The surface covered by the nanobody in this series belonged to a DUF3846 domain-containing protein from Bacillus, whose sequence here may represent a single domain. It combined several strands, their neighbouring loops and a little helix, with acidic side chains scattered among aromatic and aliphatic ones.

Target sequence: MWREQKMQGIDILVKENGSFKWKSNKVTSQDDIYKIVGVTQEHITLPHNIYLVVNDEAEKEPGNINLMMLWDDEPFSHHPVFGPVFLTGVTEAGQFISLTDFQKKWIARHLAHVALKNGMNVLAIDLRNGGAIA

Starting nanobody: EVQLVESGGGLVQAGGSLRLSCAASGFTFSIASLTWYRQAPGKEREWVAAINLGGIIRYADSVKGRFTISRDNSKNTVYLQMNSLKPEDTAVYYCNVAYVKYGRVIESYWGQGTQVTVSS

Co-folded model of the target and the binder:
Amino acid sequence: MWREQKMQGIDILVKENGSFKWKSNKVTSQDDIYKIVGVTQEHITLPHNIYLVVNDEAEKEPGNINLMMLWDDEPFSHHPVFGPVFLTGVTEAGQFISLTDFQKKWIARHLAHVALKNGMNVLAIDLRNGGAIA
Amino acid sequence: EVQLVESGGGLVQAGGSLRLSCAASGFTFSIASLTWYRQAPGKEREWVAAINLGGIIRYADSVKGRFTISRDNSKNTVYLQMNSLKPEDTAVYYCNVAYVKYGRVIESYWGQGTQVTVSS
Repeated sequence: MWREQKMQGIDILVKENGSFKWKSNKVTSQDDIYKIVGVTQEHITLPHNIYLVVNDEAEKEPGNINLMMLWDDEPFSHHPVFGPVFLTGVTEAGQFISLTDFQKKWIARHLAHVALKNGMNVLAIDLRNGGAIA
Repeated sequence: EVQLVESGGGLVQAGGSLRLSCAASGFTFSIASLTWYRQAPGKEREWVAAINLGGIIRYADSVKGRFTISRDNSKNTVYLQMNSLKPEDTAVYYCNVAYVKYGRVIESYWGQGTQVTVSS
């Protein structure tokens, strides 16, 4: 999925537990990716050639919810994501590439907040209505 | 071997209460989504209540405020407390245990069902 781009790097957005902000990051190697999500990676496909990359094993020993995914399908419309994650652009072949300004704007327009039962709020990526802004 | 055993169904008068239980065995992780479904004669199966990963609870509009789903992780058991029962709640109730990963059902197991009959 990722080829070596040590010279140029790619621009991604990283989110860690307890933060309501996505932080810009430039990754130049596989080691940079490993430090964020570990070696057992999965992705969630978003519109406009965007991947949300997650640690596939984080749900096995979950801590606090980092991010919520919202989609139309009940009863699974609210899906928690655990551990650090990042957003990246992707080619049709699945290679990670820098997020464009359009993709960053799309991401920003699809953020929401979800209140948990314990009174805490978490950031969500809102994909309801097929990812269209109402 | 995964097994799901529902219990607690029966005949009850309208306005009454029942508590359904679903005991799971052979399933070792608490990361599953636990959903009660029901199917009335001549109707499609519909979801009723779910407790998902991270403790996220969802209810169908038709039961919200009357039914309560809960889980006892020490017993690997999910419950459905059904209050203010109506004749239209009459159905076979099924327990579903599913491993759901990012919008996809990876594995799913069904119980045999328990009959709930609400007389007017």

Residues are numbered sequentially along each chain, with no antibody numbering scheme. All structures were computed, and every effect on binding was a judgement drawn from a predicted interface, never a measurement.

At the start, the binder's CDR2 lay against target residues that included M68, P75, P80 and F82, while its CDR3 reached I44, F76, H79 and the acidic pair D56 and E59. Framework residue W47 rested on target E74 and P75. Each step applied substitutions to the best design so far, called the working design, and was compared with it.

In the first step, the binder bearing G55D, Y102W and G103R outperformed the starting design in predicted binding. In CDR3, Y102 had packed against target I44, V54 and H79, with a backbone hydrogen bond to H79. The larger tryptophan kept all this and also reached E42, W71 and V81. Next door, arginine turned a glancing contact into packing on target W71 and a salt bridge with D73, while D55 in CDR2 found no steady partner. The CDR3 changes were the likelier source of the gain, though none was isolated. All three substitutions were carried forward.

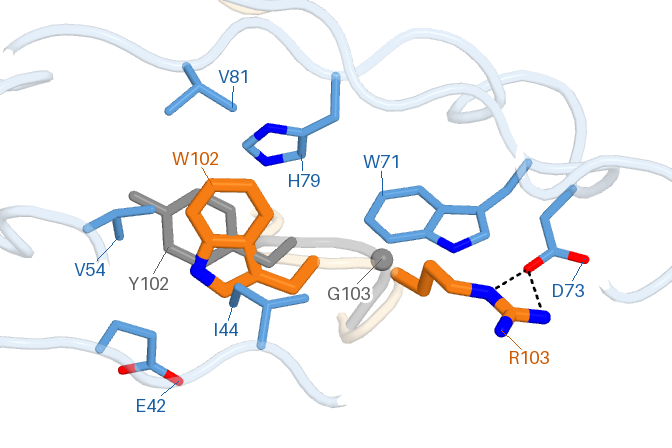
Y102W and G103R are shown with target I44, W71, D73 and H79, with old side chains in gray, new ones in orange and target residues in blue. These views use one predicted model apiece and draw its polar contacts as dashes; the text follows the consensus of the predictions, so the two can differ.

For T35R with V105P, predicted binding was far lower, and the complex could not be modelled with confidence. T35 in CDR1 had only grazed target P75 and F76, and V105 in CDR3 had grazed F76. Arginine may have crowded this nonpolar patch, or proline may have distorted the loop.

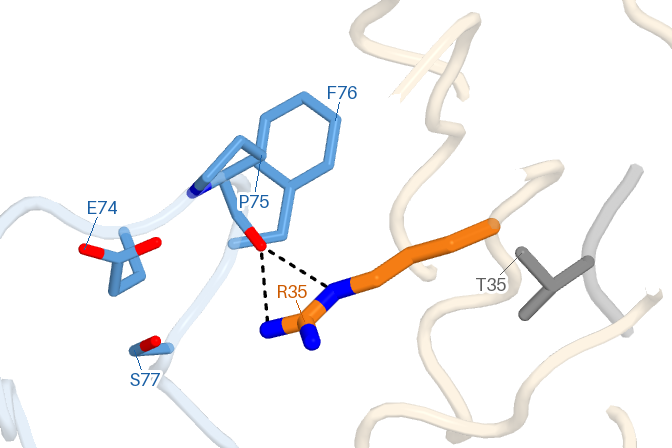
T35R is shown with target E74, P75, F76 and S77.

The modelled grip of the L53S, G54R and I56L variant was much looser than before, with no reliable placement on the target. In CDR2, L53 had packed on target E59, P80 and F82, and I56 on M68, H78 and P80. Serine removed nonpolar surface, arginine added bulk where glycine had skimmed the target, and leucine moved a branch point. Any of these could have spoiled the fit.

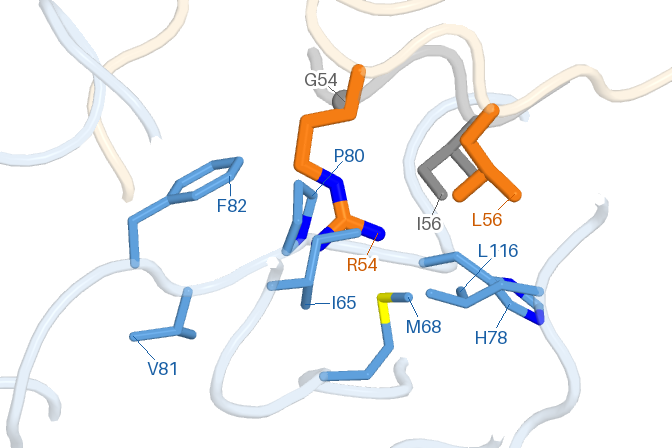
G54R and I56L, laid onto the earlier design's pose, are shown with target I65, M68, H78, P80 and F82.

The variant with R58F, K101N and R103Y was predicted to lose much of its affinity, and its position became uncertain. Binder R58 had formed a salt bridge with target E74, K101 with D56 and E59, and R103 with D73. Neutral replacements could not preserve those pairings, a plausible cause of the loss on so acidic a surface.

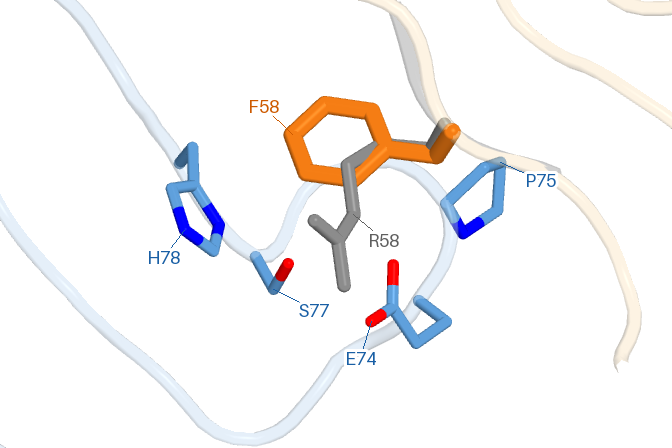
R58F, laid onto the earlier design's pose, is shown with target E74, P75, S77 and H78.

The binder bearing K101R and W102F performed like the working design in the prediction. Arginine kept the salt bridge to target E59 and added E42, while its bridge to D56 gave way to packing. Phenylalanine lost target V54 but retained the tryptophan's other contacts. Preserving a positive charge and an aromatic ring appeared sufficient, but with no gain, neither change was kept.

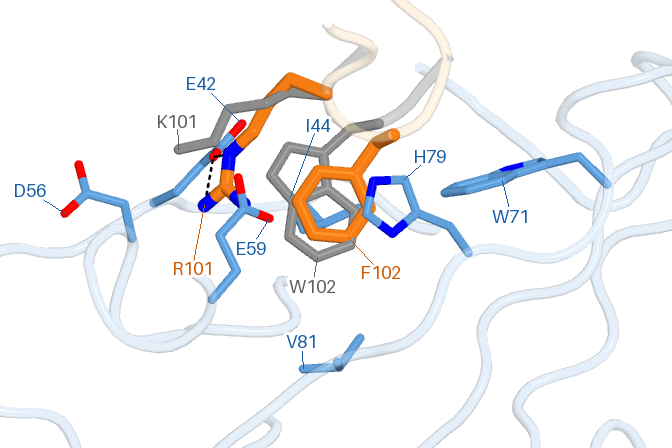
W102F and K101R are shown with target E42, I44, D56, E59, W71 and H79.

For G54W alone, computed binding was far lower. The glycine had only brushed target I65, P80 and F82, whereas tryptophan packed on E59, P80 and F82. However, binder L53 lost its hold on E59 and F82, and binder N52 lost a hydrogen bond to the backbone of target P75. The ring seemed to have displaced its neighbours, a reminder that new contacts can come at the cost of existing ones.

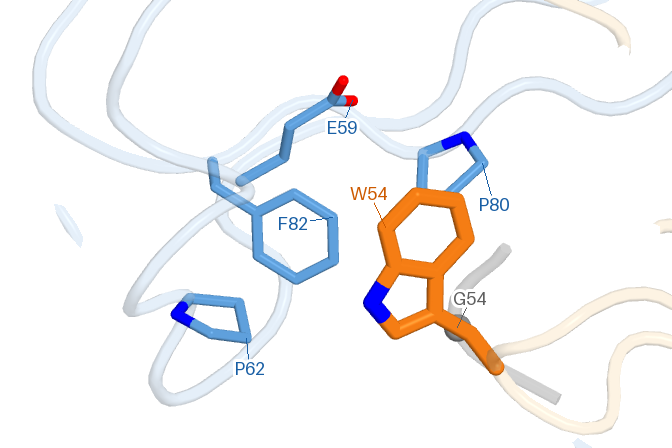
G54W is shown with target E59, P62, P80 and F82.

The predicted grip of the L53I and I56V variant was no tighter or looser than before. I53 still packed on target E59 and F82, exchanging P80 for P62, and V56 retained M68, H78 and P80. The hydrogen bond from binder N52 to target P75 disappeared here too, so its loss alone probably did not account for the G54W result. These aliphatic exchanges were tolerated but not adopted.

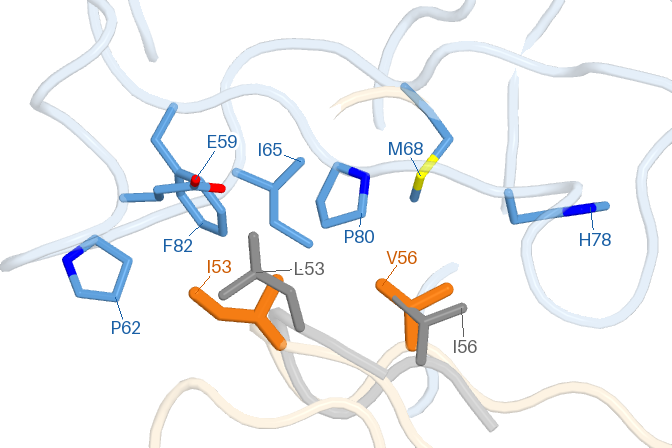
I56V and L53I are shown with target E59, P62, M68, H78, P80 and F82.

The variant with G54D and I57V was expected to lose affinity heavily, and no dependable binding arrangement emerged. Binder I57 had scarcely met target K117, and valine was a modest change. Suspicion therefore fell on the aspartate, which brought a charge toward nonpolar target I65, P80 and F82 and removed glycine's backbone freedom.

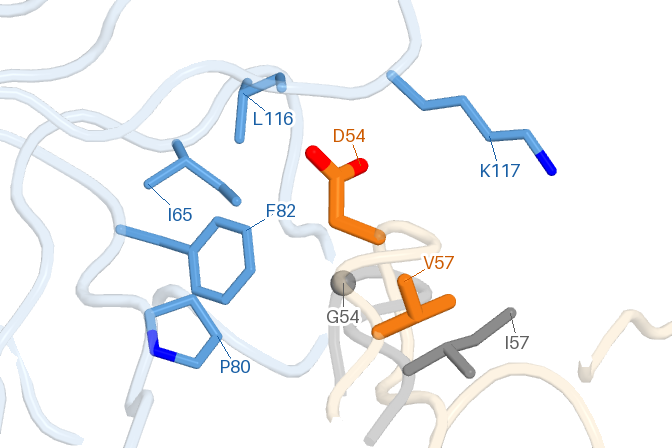
G54D and I57V are shown with target I65, P80, F82, L116 and K117.

The binder bearing I31Y and I56K fell far short of the working design in predicted binding, again without a trustworthy placement. I31 in CDR1 had made only slight contact with target E59, while I56 had sat against M68, H78 and P80. Burying lysine's charge there would probably be costly, although the bulkier tyrosine may also have contributed.

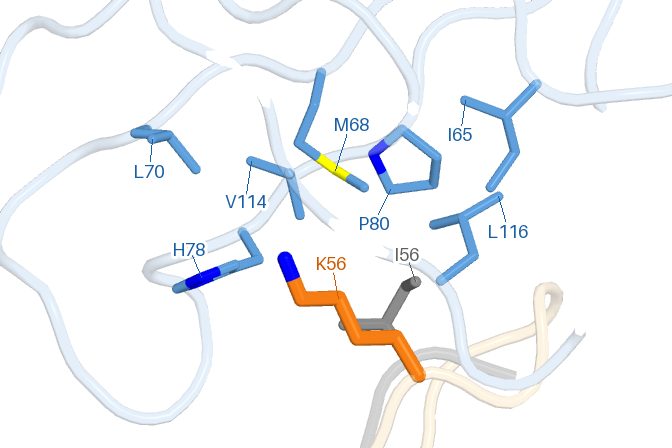
I56K, laid onto the earlier design's pose, is shown with target M68, L70, H78, P80 and L116.

For Y99R, predicted binding was steady. This CDR3 tyrosine had hydrogen bonded to target E59 in the starting design but had no stable contact in the working design. Arginine formed a salt bridge with E59, while binder K101 switched from E59 to E42 and W102 gained a hydrogen bond to E42. The charges seemed mainly to have exchanged partners, and the substitution was not kept at this step.

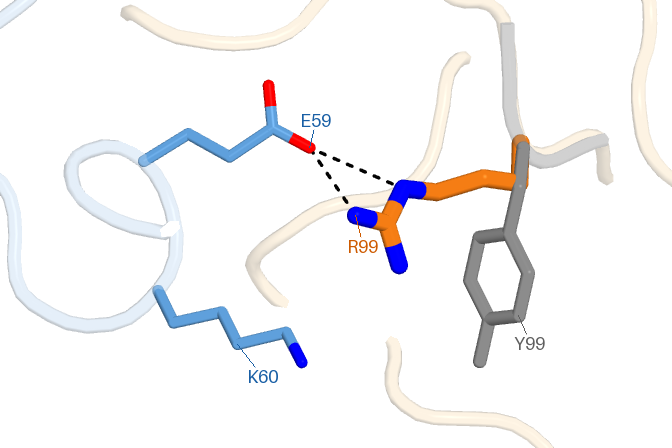
Y99R is shown with target E59 and K60.

With S30R and Y99R together, the modelled grip was tighter than before. R99 again bridged to target E59, this time without K101 giving up that partner. In CDR1, S30 had made no steady contact, and R30 only grazed target K60. Comparison with the previous step pointed to S30R, at least alongside R99, but its own contact did not explain the gain. A longer-range attraction to the acidic surface was one possibility. Both substitutions entered the working design.

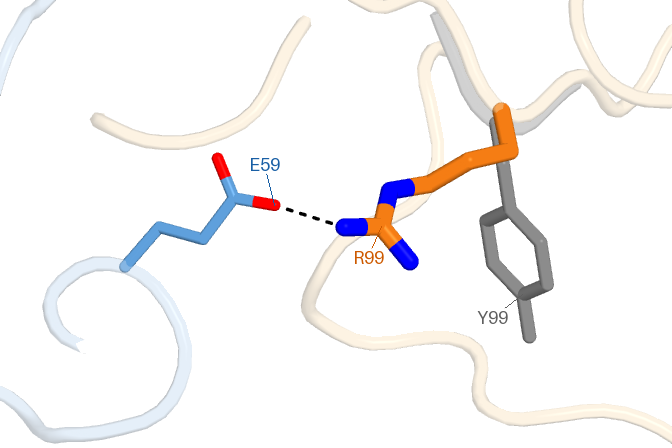
Y99R is shown with target E59.

The variant with T35N and I56T was predicted to suffer a large loss of affinity, and its placement was unresolved. Threonine resembles the valine tolerated earlier at binder position 56, but would present a hydroxyl to target M68 and P80. That suggested a need for nonpolar character, though the simultaneous change beside target P75 and F76 left the cause open.

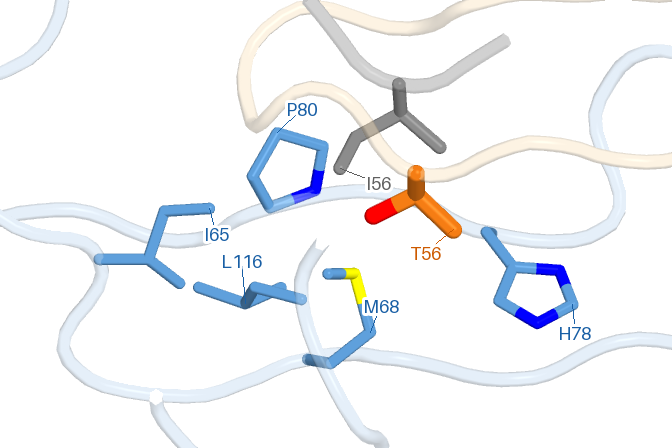
I56T is shown with target I65, M68, H78, P80 and L116.

The binder bearing L53V and V100P underperformed the working design by a wide margin in the prediction. V100 in CDR3 had packed on target F76 and made a backbone hydrogen bond to H79. Proline, which has no backbone NH, kept neither contact. The shorter V53 left target E59 and F82, packing on I65 and P80. Binder I56 also lost P80, and K101 lost its bridge to E59. New contacts from binder I31, A50 and R58 suggested a shifted interface that failed to compensate.

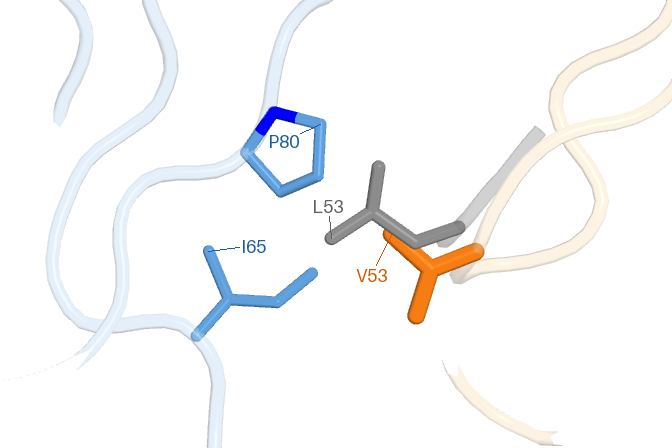
L53V is shown with target I65 and P80, with the old binder laid onto the new pose.

For R104K, computed binding was higher. This CDR3 arginine had formed a salt bridge with target E42, whereas lysine made no steady contact. Elsewhere, binder R58 gained a hydrogen bond to target S77. Releasing E42 may have let the binder settle differently, but the contacts offered no clear explanation. The substitution was carried forward.

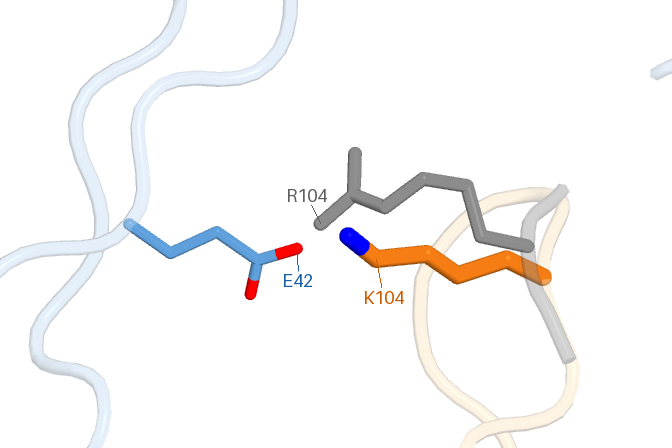
R104K is shown with target E42.

The predicted grip of the G54W, D55E and R103M variant was far looser than before, and no convincing complex formed. Binder D55 had lacked a steady partner, but methionine could not reproduce the salt bridge from R103 to target D73. G54W had already been damaging alone and might have been enough to cause this result.

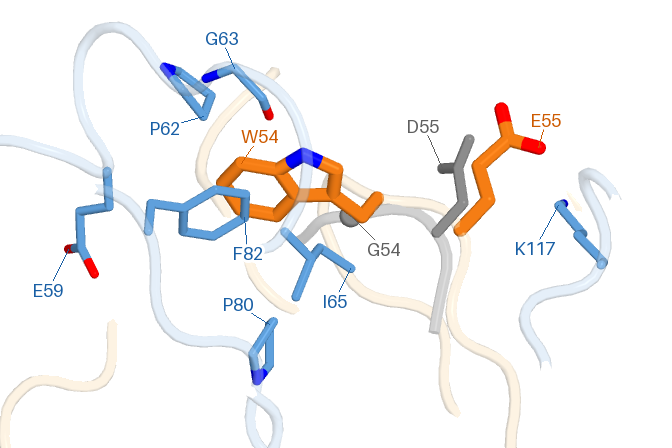
G54W and D55E, laid onto the earlier design's pose, are shown with target E59, P62, I65, P80, F82 and K117.

The variant with N52L and R103G was expected to lose a great deal of affinity. In CDR2, leucine extended the asparagine's contact with target F76 to P75 and H78. Glycine, however, gave up the D73 salt bridge and firm packing on W71. Binder K101 lost target E59 and gained E42, while W102 lost L127 and gained a hydrogen bond to E42. Losing the arginine plausibly unsettled CDR3, though a cost from leucine could not be excluded.

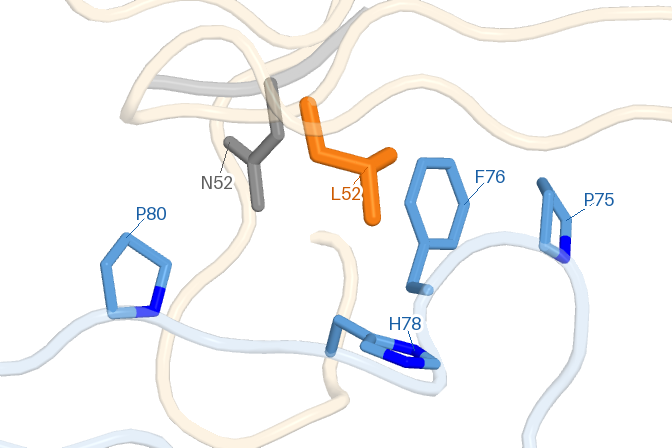
N52L is shown with target P75, F76, H78 and P80.

The binder bearing K101N alone was predicted to perform far worse than the working design. Lysine had bridged to both target D56 and E59, whereas the shorter, neutral asparagine merely brushed D56 and H79. Together with the earlier tolerance of arginine, this implied a need for a long, positively charged side chain.

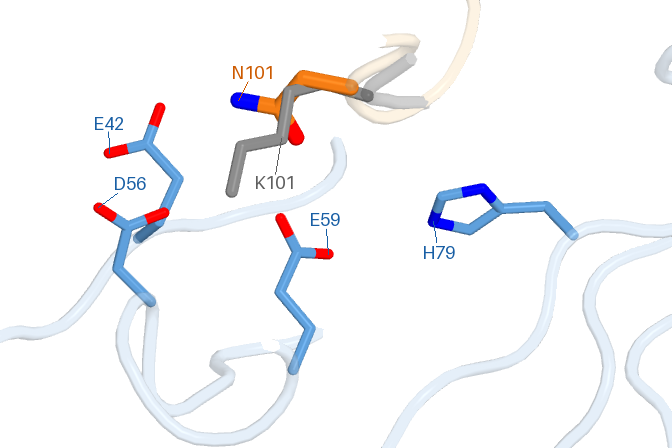
K101N is shown with target E42, D56, E59 and H79.

For R30K, G54R and R103I, predicted binding was much lower, with no well-defined position on the target. Binder R30 had only skimmed target K60 and E61, and lysine preserved its charge. More probable causes were the added bulk at binder position 54, beside target I65 and F82, and isoleucine's inability to pair with target D73.

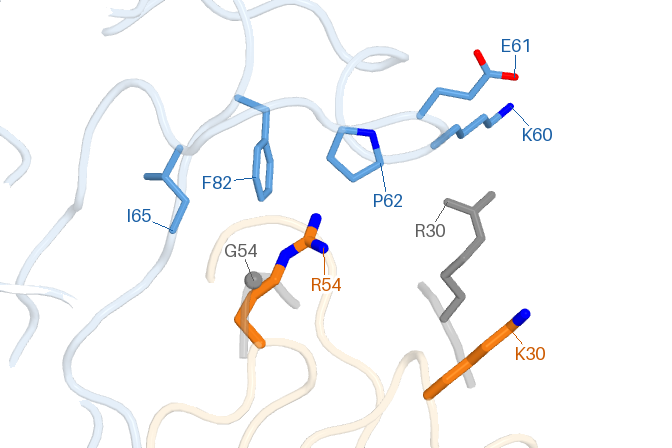
G54R and R30K are shown with target K60, E61, P62, I65 and F82.

The best design overall was the one reached with R104K, which also carried S30R, G55D, Y99R, Y102W and G103R. It was predicted to bind far better than the starting nanobody, and its interface was modelled with confidence.

Final nanobody: EVQLVESGGGLVQAGGSLRLSCAASGFTFRIASLTWYRQAPGKEREWVAAINLGDIIRYADSVKGRFTISRDNSKNTVYLQMNSLKPEDTAVYYCNVARVKWRKVIESYWGQGTQVTVSS

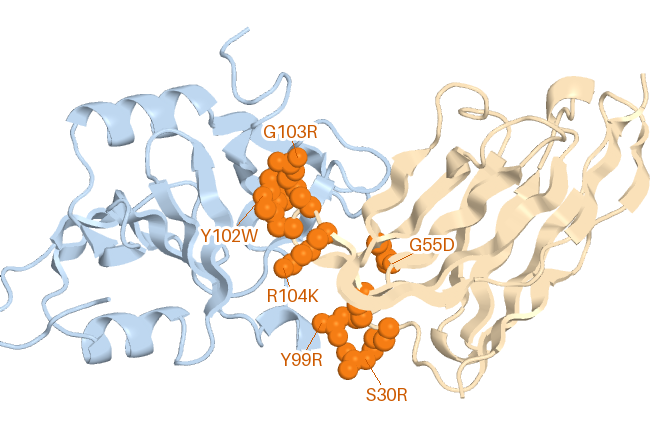
The whole final complex is shown with the target in pale blue, the binder in pale orange and side chains that differ from the start as orange spheres.

Taken together, the predictions favored positive charges placed against particular acidic residues. The clearest case was lysine or arginine at binder position 101, near target D56 and E59. Binder R103 paired with target D73, and R58 with E74, although neither was replaced in isolation. R99 added a bridge to target E59 but helped only in company with R30. At binder position 104, lysine was preferred even though it gave up a salt bridge.

Between the charges, the models favored close nonpolar packing. Binder position 102 suited an aromatic ring, tryptophan or phenylalanine, against target I44, W71 and H79. Position 53 accepted leucine or isoleucine beside target F82, and position 56 isoleucine or valine against target M68 and P80. Binder S33, W47, A50, N52 and V100 covered the target loop from E74 to F76.

The predictions argued most directly against neutralizing binder K101 or crowding position 54, where every variant lacking glycine fared far worse. With less certainty, because the changes came in combination, they also disfavored removing R103, putting polar residues at binder positions 53 or 56, replacing T35, and introducing proline into CDR3.